Designing an antibody Fv against a winged helix DNA-binding protein

The binder covered a patch of helices, strands and loops on a winged helix DNA-binding protein from an Actinomycetes bacterium. This surface was rich in arginine, with acidic and hydrophobic side chains among the positive charges.

Target sequence: MRKEVSSEDQAAQSIHLLSRHAHVLLILVKDPMVTIREISFVLDVTERTVLRILNQLEEQGFLRIERRGRNNSYRVLLDAESSSRFEKGCTVRDVVGLVKSQEHINEEPVEGI

Starting design: VH: DVQLQESGPGLVKPSQSLSLTCTVTGYISPPFYLWNWIRQFPGNKLEWMGYILDDGDTNYNPSLKSRISITRDTSKNQFFLQLNSVTTEDTATYYCAIFQAEMDYWGQGTLVTVSA VL: DIVLTQSPTIMSVSPGEKVTLTCSASSSIENDELYWYQQKPGSSPKVWIYSASKLASGVPARFSGSGSGTSYSLTISSMEAEDAASYFCLQASSKPTTFGGGTKLELK

Backbone model:
Amino acid sequence: MRKEVSSEDQAAQSIHLLSRHAHVLLILVKDPMVTIREISFVLDVTERTVLRILNQLEEQGFLRIERRGRNNSYRVLLDAESSSRFEKGCTVRDVVGLVKSQEHINEEPVEGI
Amino acid sequence: DVQLQESGPGLVKPSQSLSLTCTVTGYISPPFYLWNWIRQFPGNKLEWMGYILDDGDTNYNPSLKSRISITRDTSKNQFFLQLNSVTTEDTATYYCAIFQAEMDYWGQGTLVTVSA
Amino acid sequence: DIVLTQSPTIMSVSPGEKVTLTCSASSSIENDELYWYQQKPGSSPKVWIYSASKLASGVPARFSGSGSGTSYSLTISSMEAEDAASYFCLQASSKPTTFGGGTKLELK
């Protein structure tokens, strides 16, 4: 608790507590009209990886994808349950809710602190 | 079922442009796809050339620099390759392909020879 | 660019023999974005193994994929005549997507 890592070192050393699948769900809940390129940029993965993740999420019933002109529209199925061994009974709503509780942490700091 | 067919001239002169059309028939369900051009040289080496996304965004192999352009006509379910300033080293079989995660759909390929 | 090296260029094996094809990457492949393609003469490539180790639909169980980091393998537990083909690895971990040079697998 007493060791503080610089912001540059912290970014380079970060691990992901949630899977890439969970990261995609978090993005889609916030912006159902997001592009594949934007997801690729935010997650620093290839667009082929993004498409694989989206396909897997839809096949397993966490997501519905609709074509709107040349863009996608996404519906996250918040009541869908994971059948994963460590996540049995956990819903998409539960996972998304974990991050929402941390939303205010990155607000602009007040000058003069 | 999804089928892809390449079409275009089989012979192109050096310094000219190579232009190919991929015509897609059949139904492709969501999620959407990468619409690729890939070529295979004499000696069987494969090179990924680039793709276009459904929304028109493109991604090109840097080895082709500014010579490559990929475009799409959604009204005709077609996408296109243009490769400028060709040399004999661009002689290859050209494939169009649609990548959907674990599944790929490929055309039969069309040989393009660059020769004087 | 990540360079994928496949060696040897040609491999001849007898029916029933175990086959191991290798693919070495110049940098680590992330997110299991390593694919294997099979190509027979006169045909386009077909995805054979995706995510380094998962078999594409219709691929016989005698095939397997393994590896991590910079070292990947495709294994055939017992060579069959229909397995004679060219095999290419592909990475989609880093832009640009790249193919290996391929290994032609022949029946002895």

All structures and binding changes here were a computational model's predictions, not observations. The prefixes H: and L: mark the binder's heavy and light chains, and unprefixed residues belong to the target. Numbering runs sequentially along each chain rather than by an antibody scheme. Each candidate was built from, and compared with, the best design so far, called the baseline. Its mutations were carried forward only if it became the new baseline.

1. For H:Leu34 to Phe, H:Asp57 to Glu and L:Tyr35 to His, the predicted outcome was a large loss of affinity. H:Leu34 had rested against Arg48 and Leu51, L:Tyr35 against Arg48, and H:Asp57 against Arg37. The candidate could not be placed reliably, so its contacts were unknown, and crowding around Arg48 was only a possible explanation.

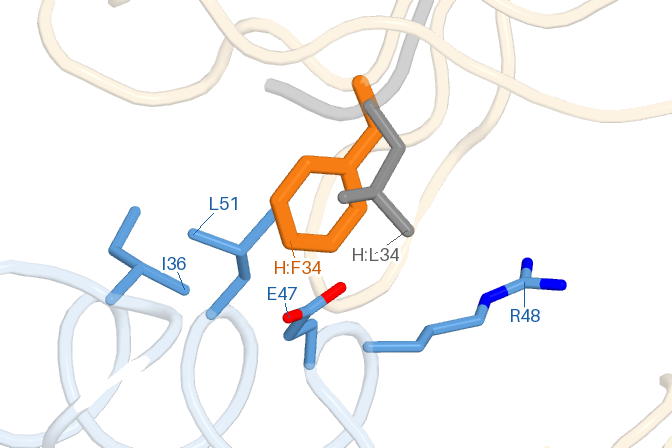
H:Leu34 to Phe, overlaid on the earlier design's pose near Arg48 and Leu51, with the old side chain gray, the new one orange and target residues blue. These views use one predicted model apiece and draw its polar contacts as dashes; the description keeps to bonds found in a majority of the models.

2. Swapping H:Leu34 to Gln, H:Asp55 to Ile and L:Ser51 to Asn gave a weaker predicted binder. H:Gln34 still met Arg48 and Leu51, H:Ile55 pressed more closely against Thr35, Arg70 and Asn71, and L:Asn51 stayed peripheral. The cost may have been chemical mismatch: a polar amide lay against a leucine, and a hydrocarbon against polar loop residues.

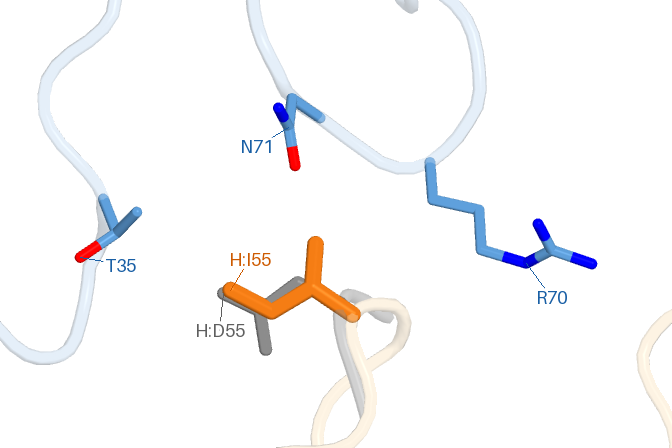
H:Asp55 to Ile, with Thr35, Arg70 and Asn71.

3. In the model, H:Leu34 to Tyr, H:Tyr51 to Arg and L:Ser94 to Leu appeared to leave the Fv far worse at binding. H:Tyr51 had lain against Glu47 and hydrogen-bonded to it, while L:Ser94 had only grazed Thr46. Arginine could in principle pair with Glu47, but no trustworthy structure emerged. As in candidate 1, an aromatic ring at H:34 may have been too bulky.

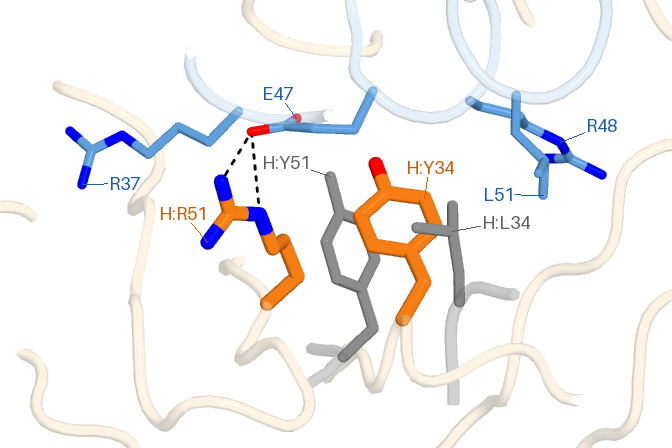
H:Leu34 to Tyr and H:Tyr51 to Arg, with Glu47, Arg48 and Leu51.

4. With H:Leu34 to Asp, H:Asp55 to Leu and L:Ser93 to Ala, the modelled complex seemed much more loosely bound. H:Asp34 kept Leu51 but lost Arg48, and the salt bridge from H:Asp104 to Arg48 also vanished. H:Leu55 leaned on Thr35, and L:Ala93 remained marginal. Despite new contacts from H:Pro30 and H:Phe32, burying a charge beside Leu51 was probably costly.

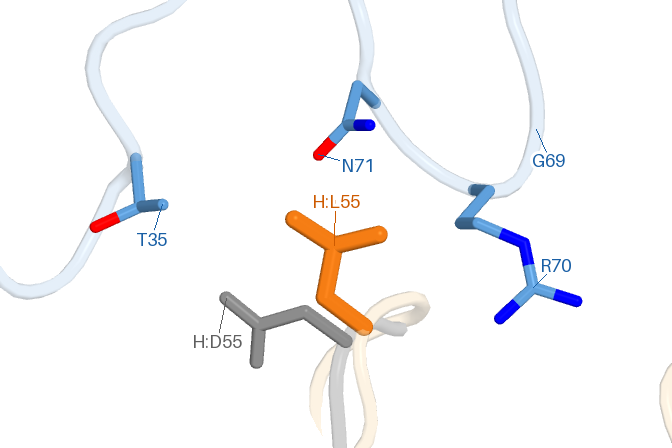
H:Asp55 to Leu, with Thr35, Arg70 and Asn71.

5. For H:Asp54 to His, H:Ala101 to Lys and H:Glu102 to Pro, the prediction was a steep fall in affinity. H:Asp54 had sat near Arg67 and Arg70, H:Ala101 had touched Arg52, and H:Glu102 had hydrogen-bonded to Asn55 and Gln56. The candidate's placement was too uncertain to interpret. Lysine might have repelled Arg52, or proline might have distorted CDR-H3.

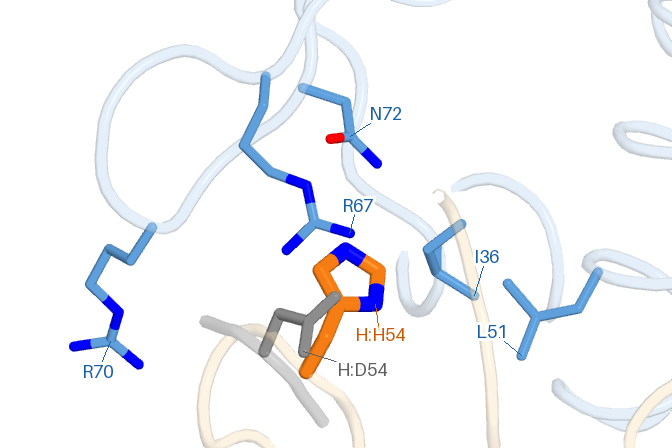
H:Asp54 to His, with Arg67, Arg70 and Asn72.

6. Bringing in H:Asp55 to Asn and H:Ala101 to Gly produced a stronger predicted binder, which became the baseline. Where the aspartate had merely brushed the target, H:Asn55 made a backbone hydrogen bond with Arg70 and a hydrogen bond with Asn71. Unlike a carboxylate, an amide can donate as well as accept such bonds. H:Gly101 drew back from Arg52, while H:Phe32 gained contact with Ile36, Leu51 and Tyr74. Either mutation could have contributed.

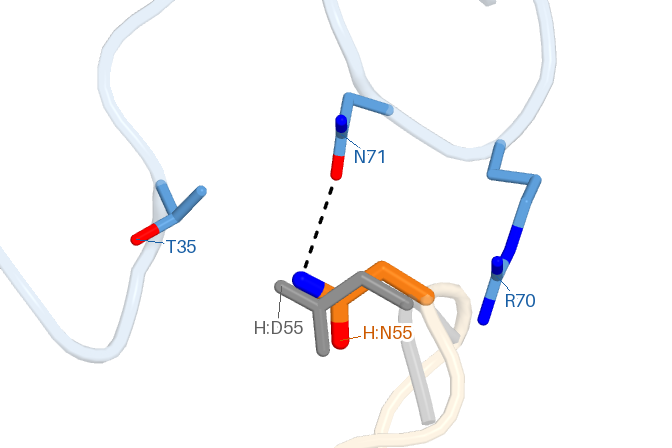
H:Asp55 to Asn, with Thr35, Arg70 and Asn71.

7. In the model, H:Tyr51 to Glu and L:Tyr35 to Ala appeared to make the Fv worse at binding. H:Glu51 replaced a hydrogen bond to Glu47 with a close approach of like charges, and L:Ala35 no longer reached Arg48. L:Glu33 also lost its hydrogen bond to Thr49. New links, including H:Asn59 to Glu47 and L:Glu30 to Arg20, apparently could not compensate.

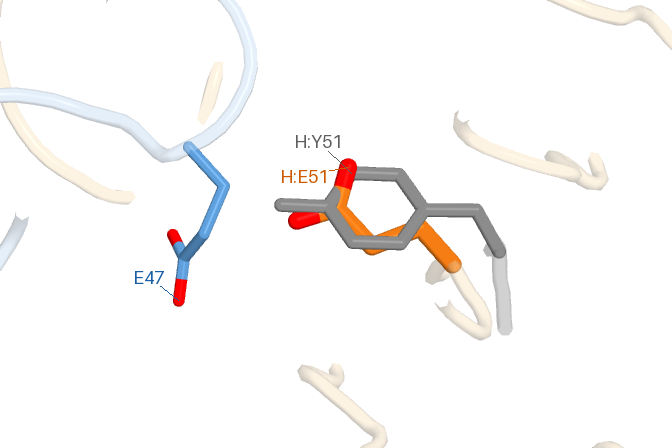
H:Tyr51 to Glu, with Glu47.

8. With H:Tyr33 to Pro, L:Glu33 to Gln and L:Ala92 to Asp, the modelled complex seemed about as tightly bound as the baseline, which was kept. L:Gln33 retained the hydrogen bond to Thr49 but, being neutral, lost the salt bridge to Arg52. L:Asp92 added hydrogen bonding to Thr46. H:Pro33 stayed marginal, though neighbouring H:Phe32 lost hydrophobic contacts. Gains and losses may have cancelled.

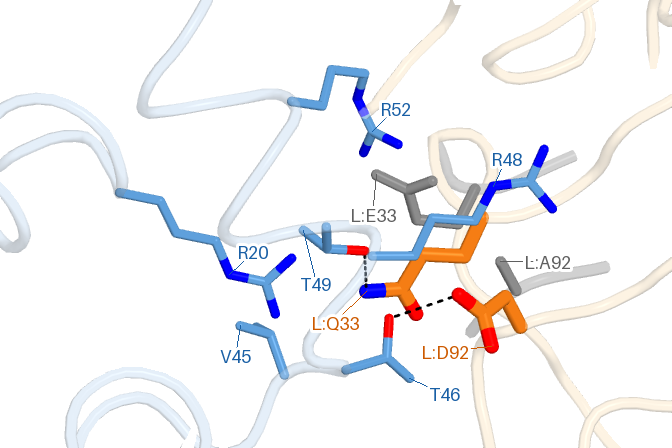
L:Ala92 to Asp and L:Glu33 to Gln, with Thr46, Arg48, Thr49 and Arg52.

9. For H:Phe32 to Leu, H:Asp104 to Glu and L:Lys95 to Asn, the predicted outcome was a gain of affinity, and all three entered the baseline. H:Leu32 reached less of the target than phenylalanine had, but kept the hydrophobic patch of Leu51, Leu54 and Ile65. It made a backbone hydrogen bond with Asn55, as did H:Gln100. H:Glu104 preserved the Arg48 salt bridge, and L:Asn95 removed a positive charge near this basic surface. A smaller side chain at H:32 perhaps let the backbone settle closer.

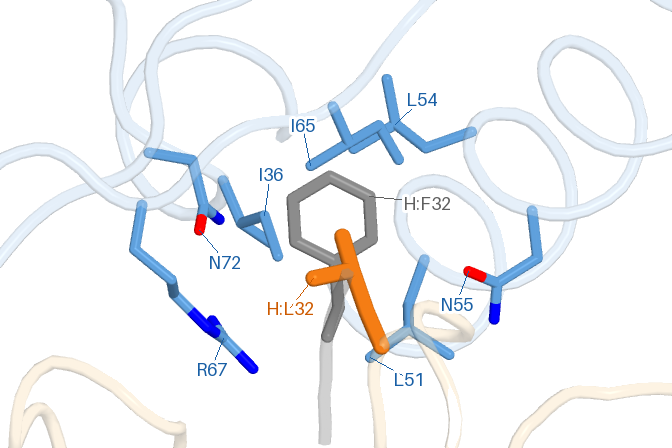
H:Phe32 to Leu, with Leu51, Leu54, Asn55 and Ile65.

10. Swapping H:Tyr51 to Ala, H:Glu104 to Thr and L:Ser51 to Asn left a far weaker predicted binder. H:Ala51 lost Glu47, H:Thr104 could not form the salt bridge to Arg48, and L:Asn51 only skimmed Arg52. Arginine, glutamate and alanine at H:51 had all accompanied losses, suggesting that tyrosine's ring and hydroxyl mattered, although none was tested alone.

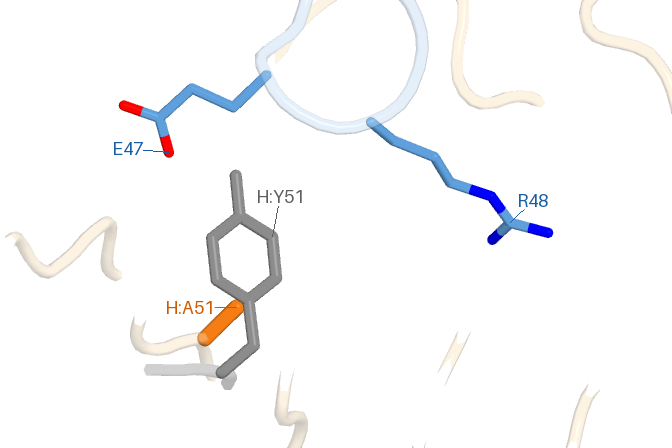
H:Tyr51 to Ala, with Glu47 and Arg48.

11. In the model, H:Thr58 to Ile and L:Ser93 to Arg left binding essentially unchanged. H:Ile58 kept the hydrogen bond to Arg37, which ran through the backbone. L:Arg93, replacing a serine that hardly reached Thr46, formed a salt bridge with Asp44 but approached the like charge of Arg20. Backbone hydrogen bonds to Asn55 and Arg52 were also lost, possibly offsetting the new pairing.

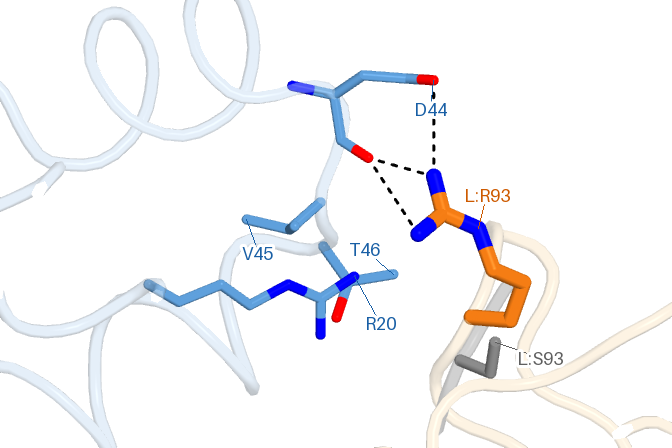
L:Ser93 to Arg, with Arg20, Asp44 and Thr46.

12. With H:Phe99 to Tyr, H:Gln100 to Ser and L:Asp32 to Asn, the modelled complex seemed more tightly bound, and this candidate became the baseline. H:Tyr99 kept phenylalanine's contact with Arg48 and extended to Leu51. H:Ser100 retained the backbone bond to Asn55, while L:32 had no lasting target contact before or after. Arg48 lost both its salt bridge with H:Glu104 and its hydrogen bond with L:Tyr37, so the contacts only partly explained the gain.

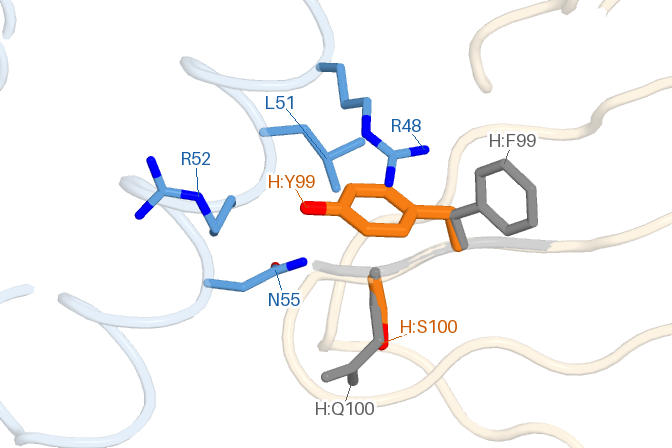
H:Phe99 to Tyr and H:Gln100 to Ser, with Arg48, Leu51 and Asn55.

13. For H:Leu32 to Ile, H:Tyr99 to Phe and L:Ser51 to Asp, the prediction was a loss of affinity. H:Ile32 added Ile36 to leucine's contacts, L:Asp51 formed a salt bridge with Arg52, and H:Glu104 paired with Arg48 again. However, H:Phe99 lost Leu51 and H:Pro30 lost Glu58. Together with candidate 12, this hinted that tyrosine's reach was worth more than extra salt bridges, though isoleucine's branched shape might also have fitted poorly.

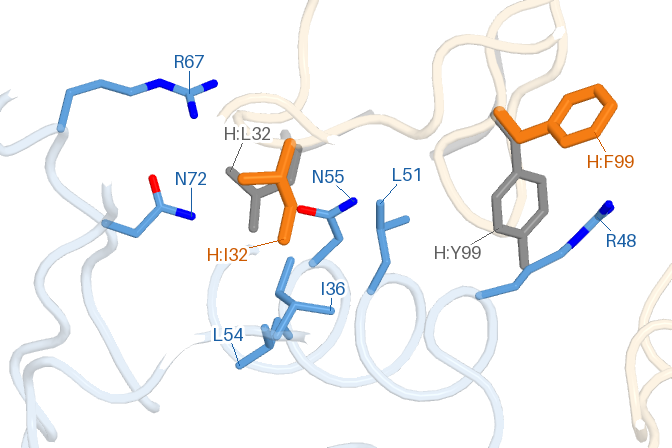
H:Leu32 to Ile and H:Tyr99 to Phe, with Ile36, Arg48, Leu51 and Leu54.

14. Bringing in H:Asn55 to Asp, H:Asp57 to Tyr and L:Asn31 to Phe yielded a weaker predicted binder. H:Asp55 made a backbone bond with Arg70 but gave up Asn71. H:Tyr57 lay against Arg37, as the aspartate had. L:Phe31 traded a backbone hydrogen bond with Arg52 for contact with Arg20 and Val45. Either lost hydrogen bond could have been responsible.

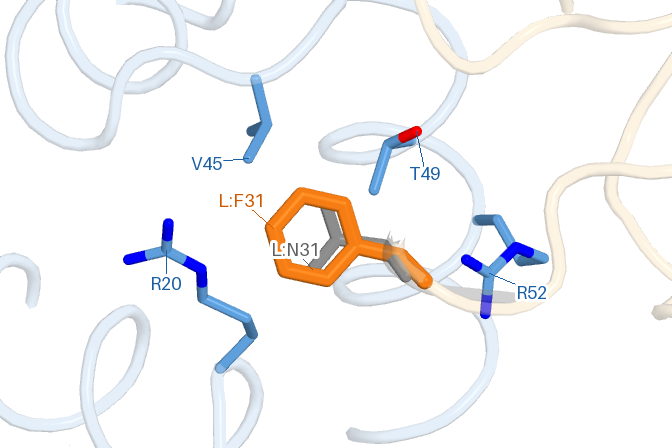
L:Asn31 to Phe, with Arg20, Val45 and Arg52.

15. In the model, H:Asp57 to Tyr, H:Asn59 to Leu and L:Ser51 to Asn appeared to leave the Fv no better or worse at binding. H:Tyr57 again met Arg37, H:Leu59 remained at the fringe, and L:Asn51 moved up against Arg52. This suggested that H:Tyr57 and L:Asn51 had not driven the earlier losses in which they appeared.

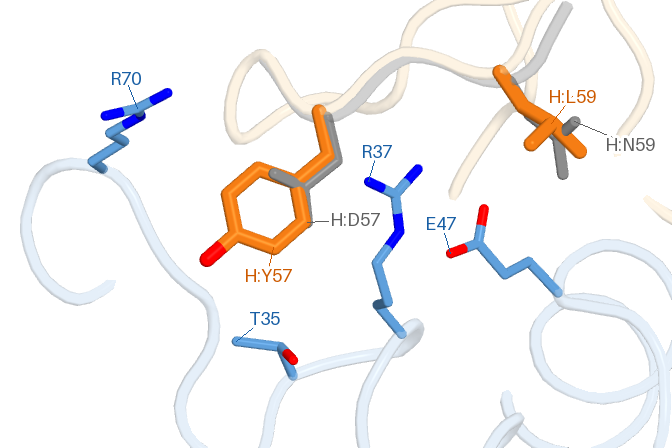
H:Asp57 to Tyr and H:Asn59 to Leu, with Arg37 and Glu47.

16. With H:Gly56 to Ala and L:Leu90 to Met, the modelled complex seemed just as tightly bound. Before and after, these positions only grazed Arg70 and Arg48, respectively. H:Asp57 gained a salt bridge to Arg70, while L:Asn31 lost its bond to Arg52. Conservative changes at such lightly engaged positions seemed to be tolerated.

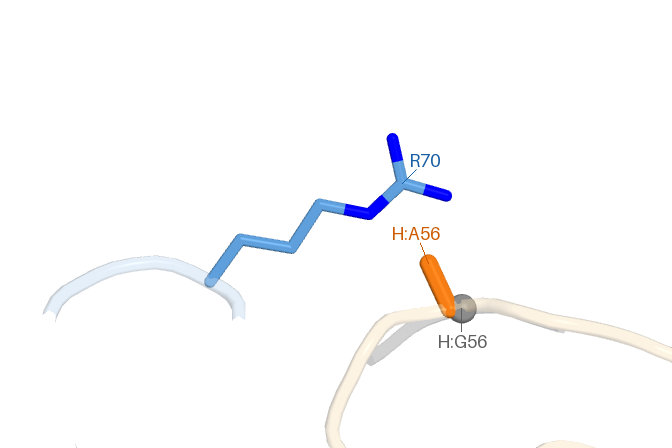
H:Gly56 to Ala, with Arg70.

17. For H:Asp57 to Tyr, L:Ser51 to Gly and L:Ser94 to Gly, the predicted outcome was no appreciable change in affinity. H:Tyr57 spread across Thr35 as well as Arg37, L:Gly51 lost a faint contact with Arg52, and L:Gly94 still brushed Thr46. Neither serine appeared to contribute much, and the ring brought no evident benefit.

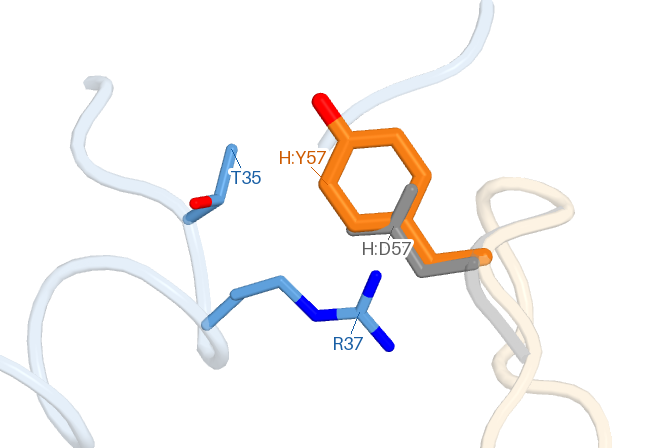
H:Asp57 to Tyr, with Thr35 and Arg37.

18. Swapping H:Asn55 to Asp and H:Asp57 to Trp resulted in a weaker predicted binder. H:Trp57 kept the Arg37 contact, but H:Asp55 again exchanged Asn71 for a backbone bond with Arg70, and H:Pro30 lost Glu58. Since H:57 had tolerated tyrosine, the missing amide at H:55 was the likelier cause, although tryptophan's bulk could not be excluded.

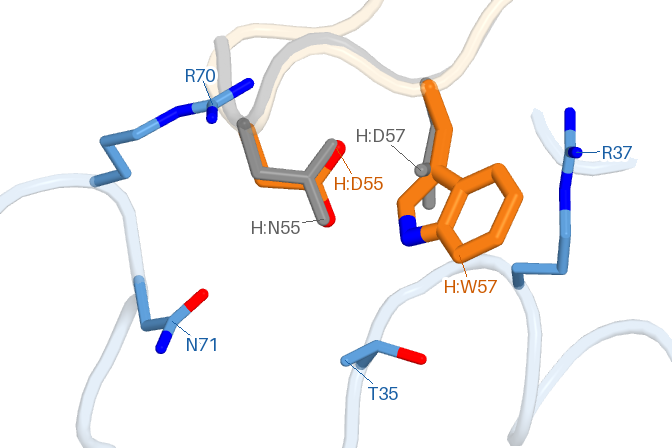
H:Asn55 to Asp and H:Asp57 to Trp, with Arg37, Arg70 and Asn71.

The best design was candidate 12, which also carried the mutations of candidates 6 and 9. It was predicted to bind far better than the starting design, with a confidently modelled interface.

Final design: VH: DVQLQESGPGLVKPSQSLSLTCTVTGYISPPLYLWNWIRQFPGNKLEWMGYILDNGDTNYNPSLKSRISITRDTSKNQFFLQLNSVTTEDTATYYCAIYSGEMEYWGQGTLVTVSA VL: DIVLTQSPTIMSVSPGEKVTLTCSASSSIENNELYWYQQKPGSSPKVWIYSASKLASGVPARFSGSGSGTSYSLTISSMEAEDAASYFCLQASSNPTTFGGGTKLELK

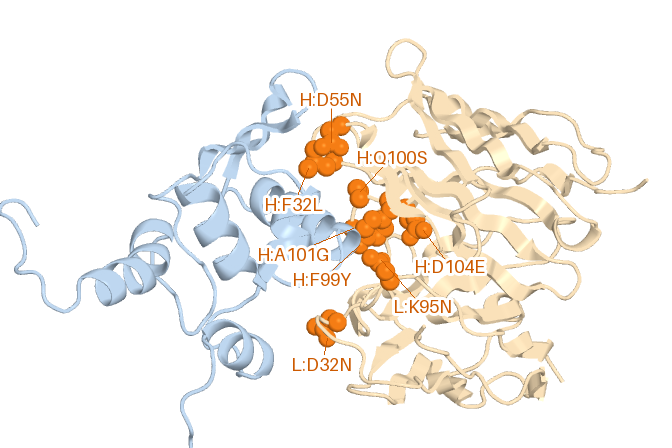
The whole final complex, with the target pale blue, the binder pale orange and side chains that differ from the start as orange spheres.

The predictions favored a close, mostly uncharged fit over the target's helical face. Leucine at H:32 covered Leu51, Leu54 and Ile65, while leucine at H:34 and tyrosine at H:99 both bridged Arg48 and Leu51, with L:Tyr35 flanking Arg48. Around this core, the preferred polar partners were tyrosine at H:51 for Glu47 and asparagine at H:55 for Asn71. Backbone hydrogen bonds linked H:32 and H:100 to Asn55, and L:92 to Thr46. L:Glu33 paired with Thr49 and Arg52, though it could be replaced when other contacts were gained.

Most mutations came in groups, so these preferences remained inferences. Peripheral positions such as H:56, H:57, H:58 and L:51 tolerated some change, and added salt bridges did not reliably improve predicted affinity. The predictions argued against aromatic, polar or charged replacements at H:34, against removing the tyrosine at H:51, and against acidic or hydrophobic side chains at H:55.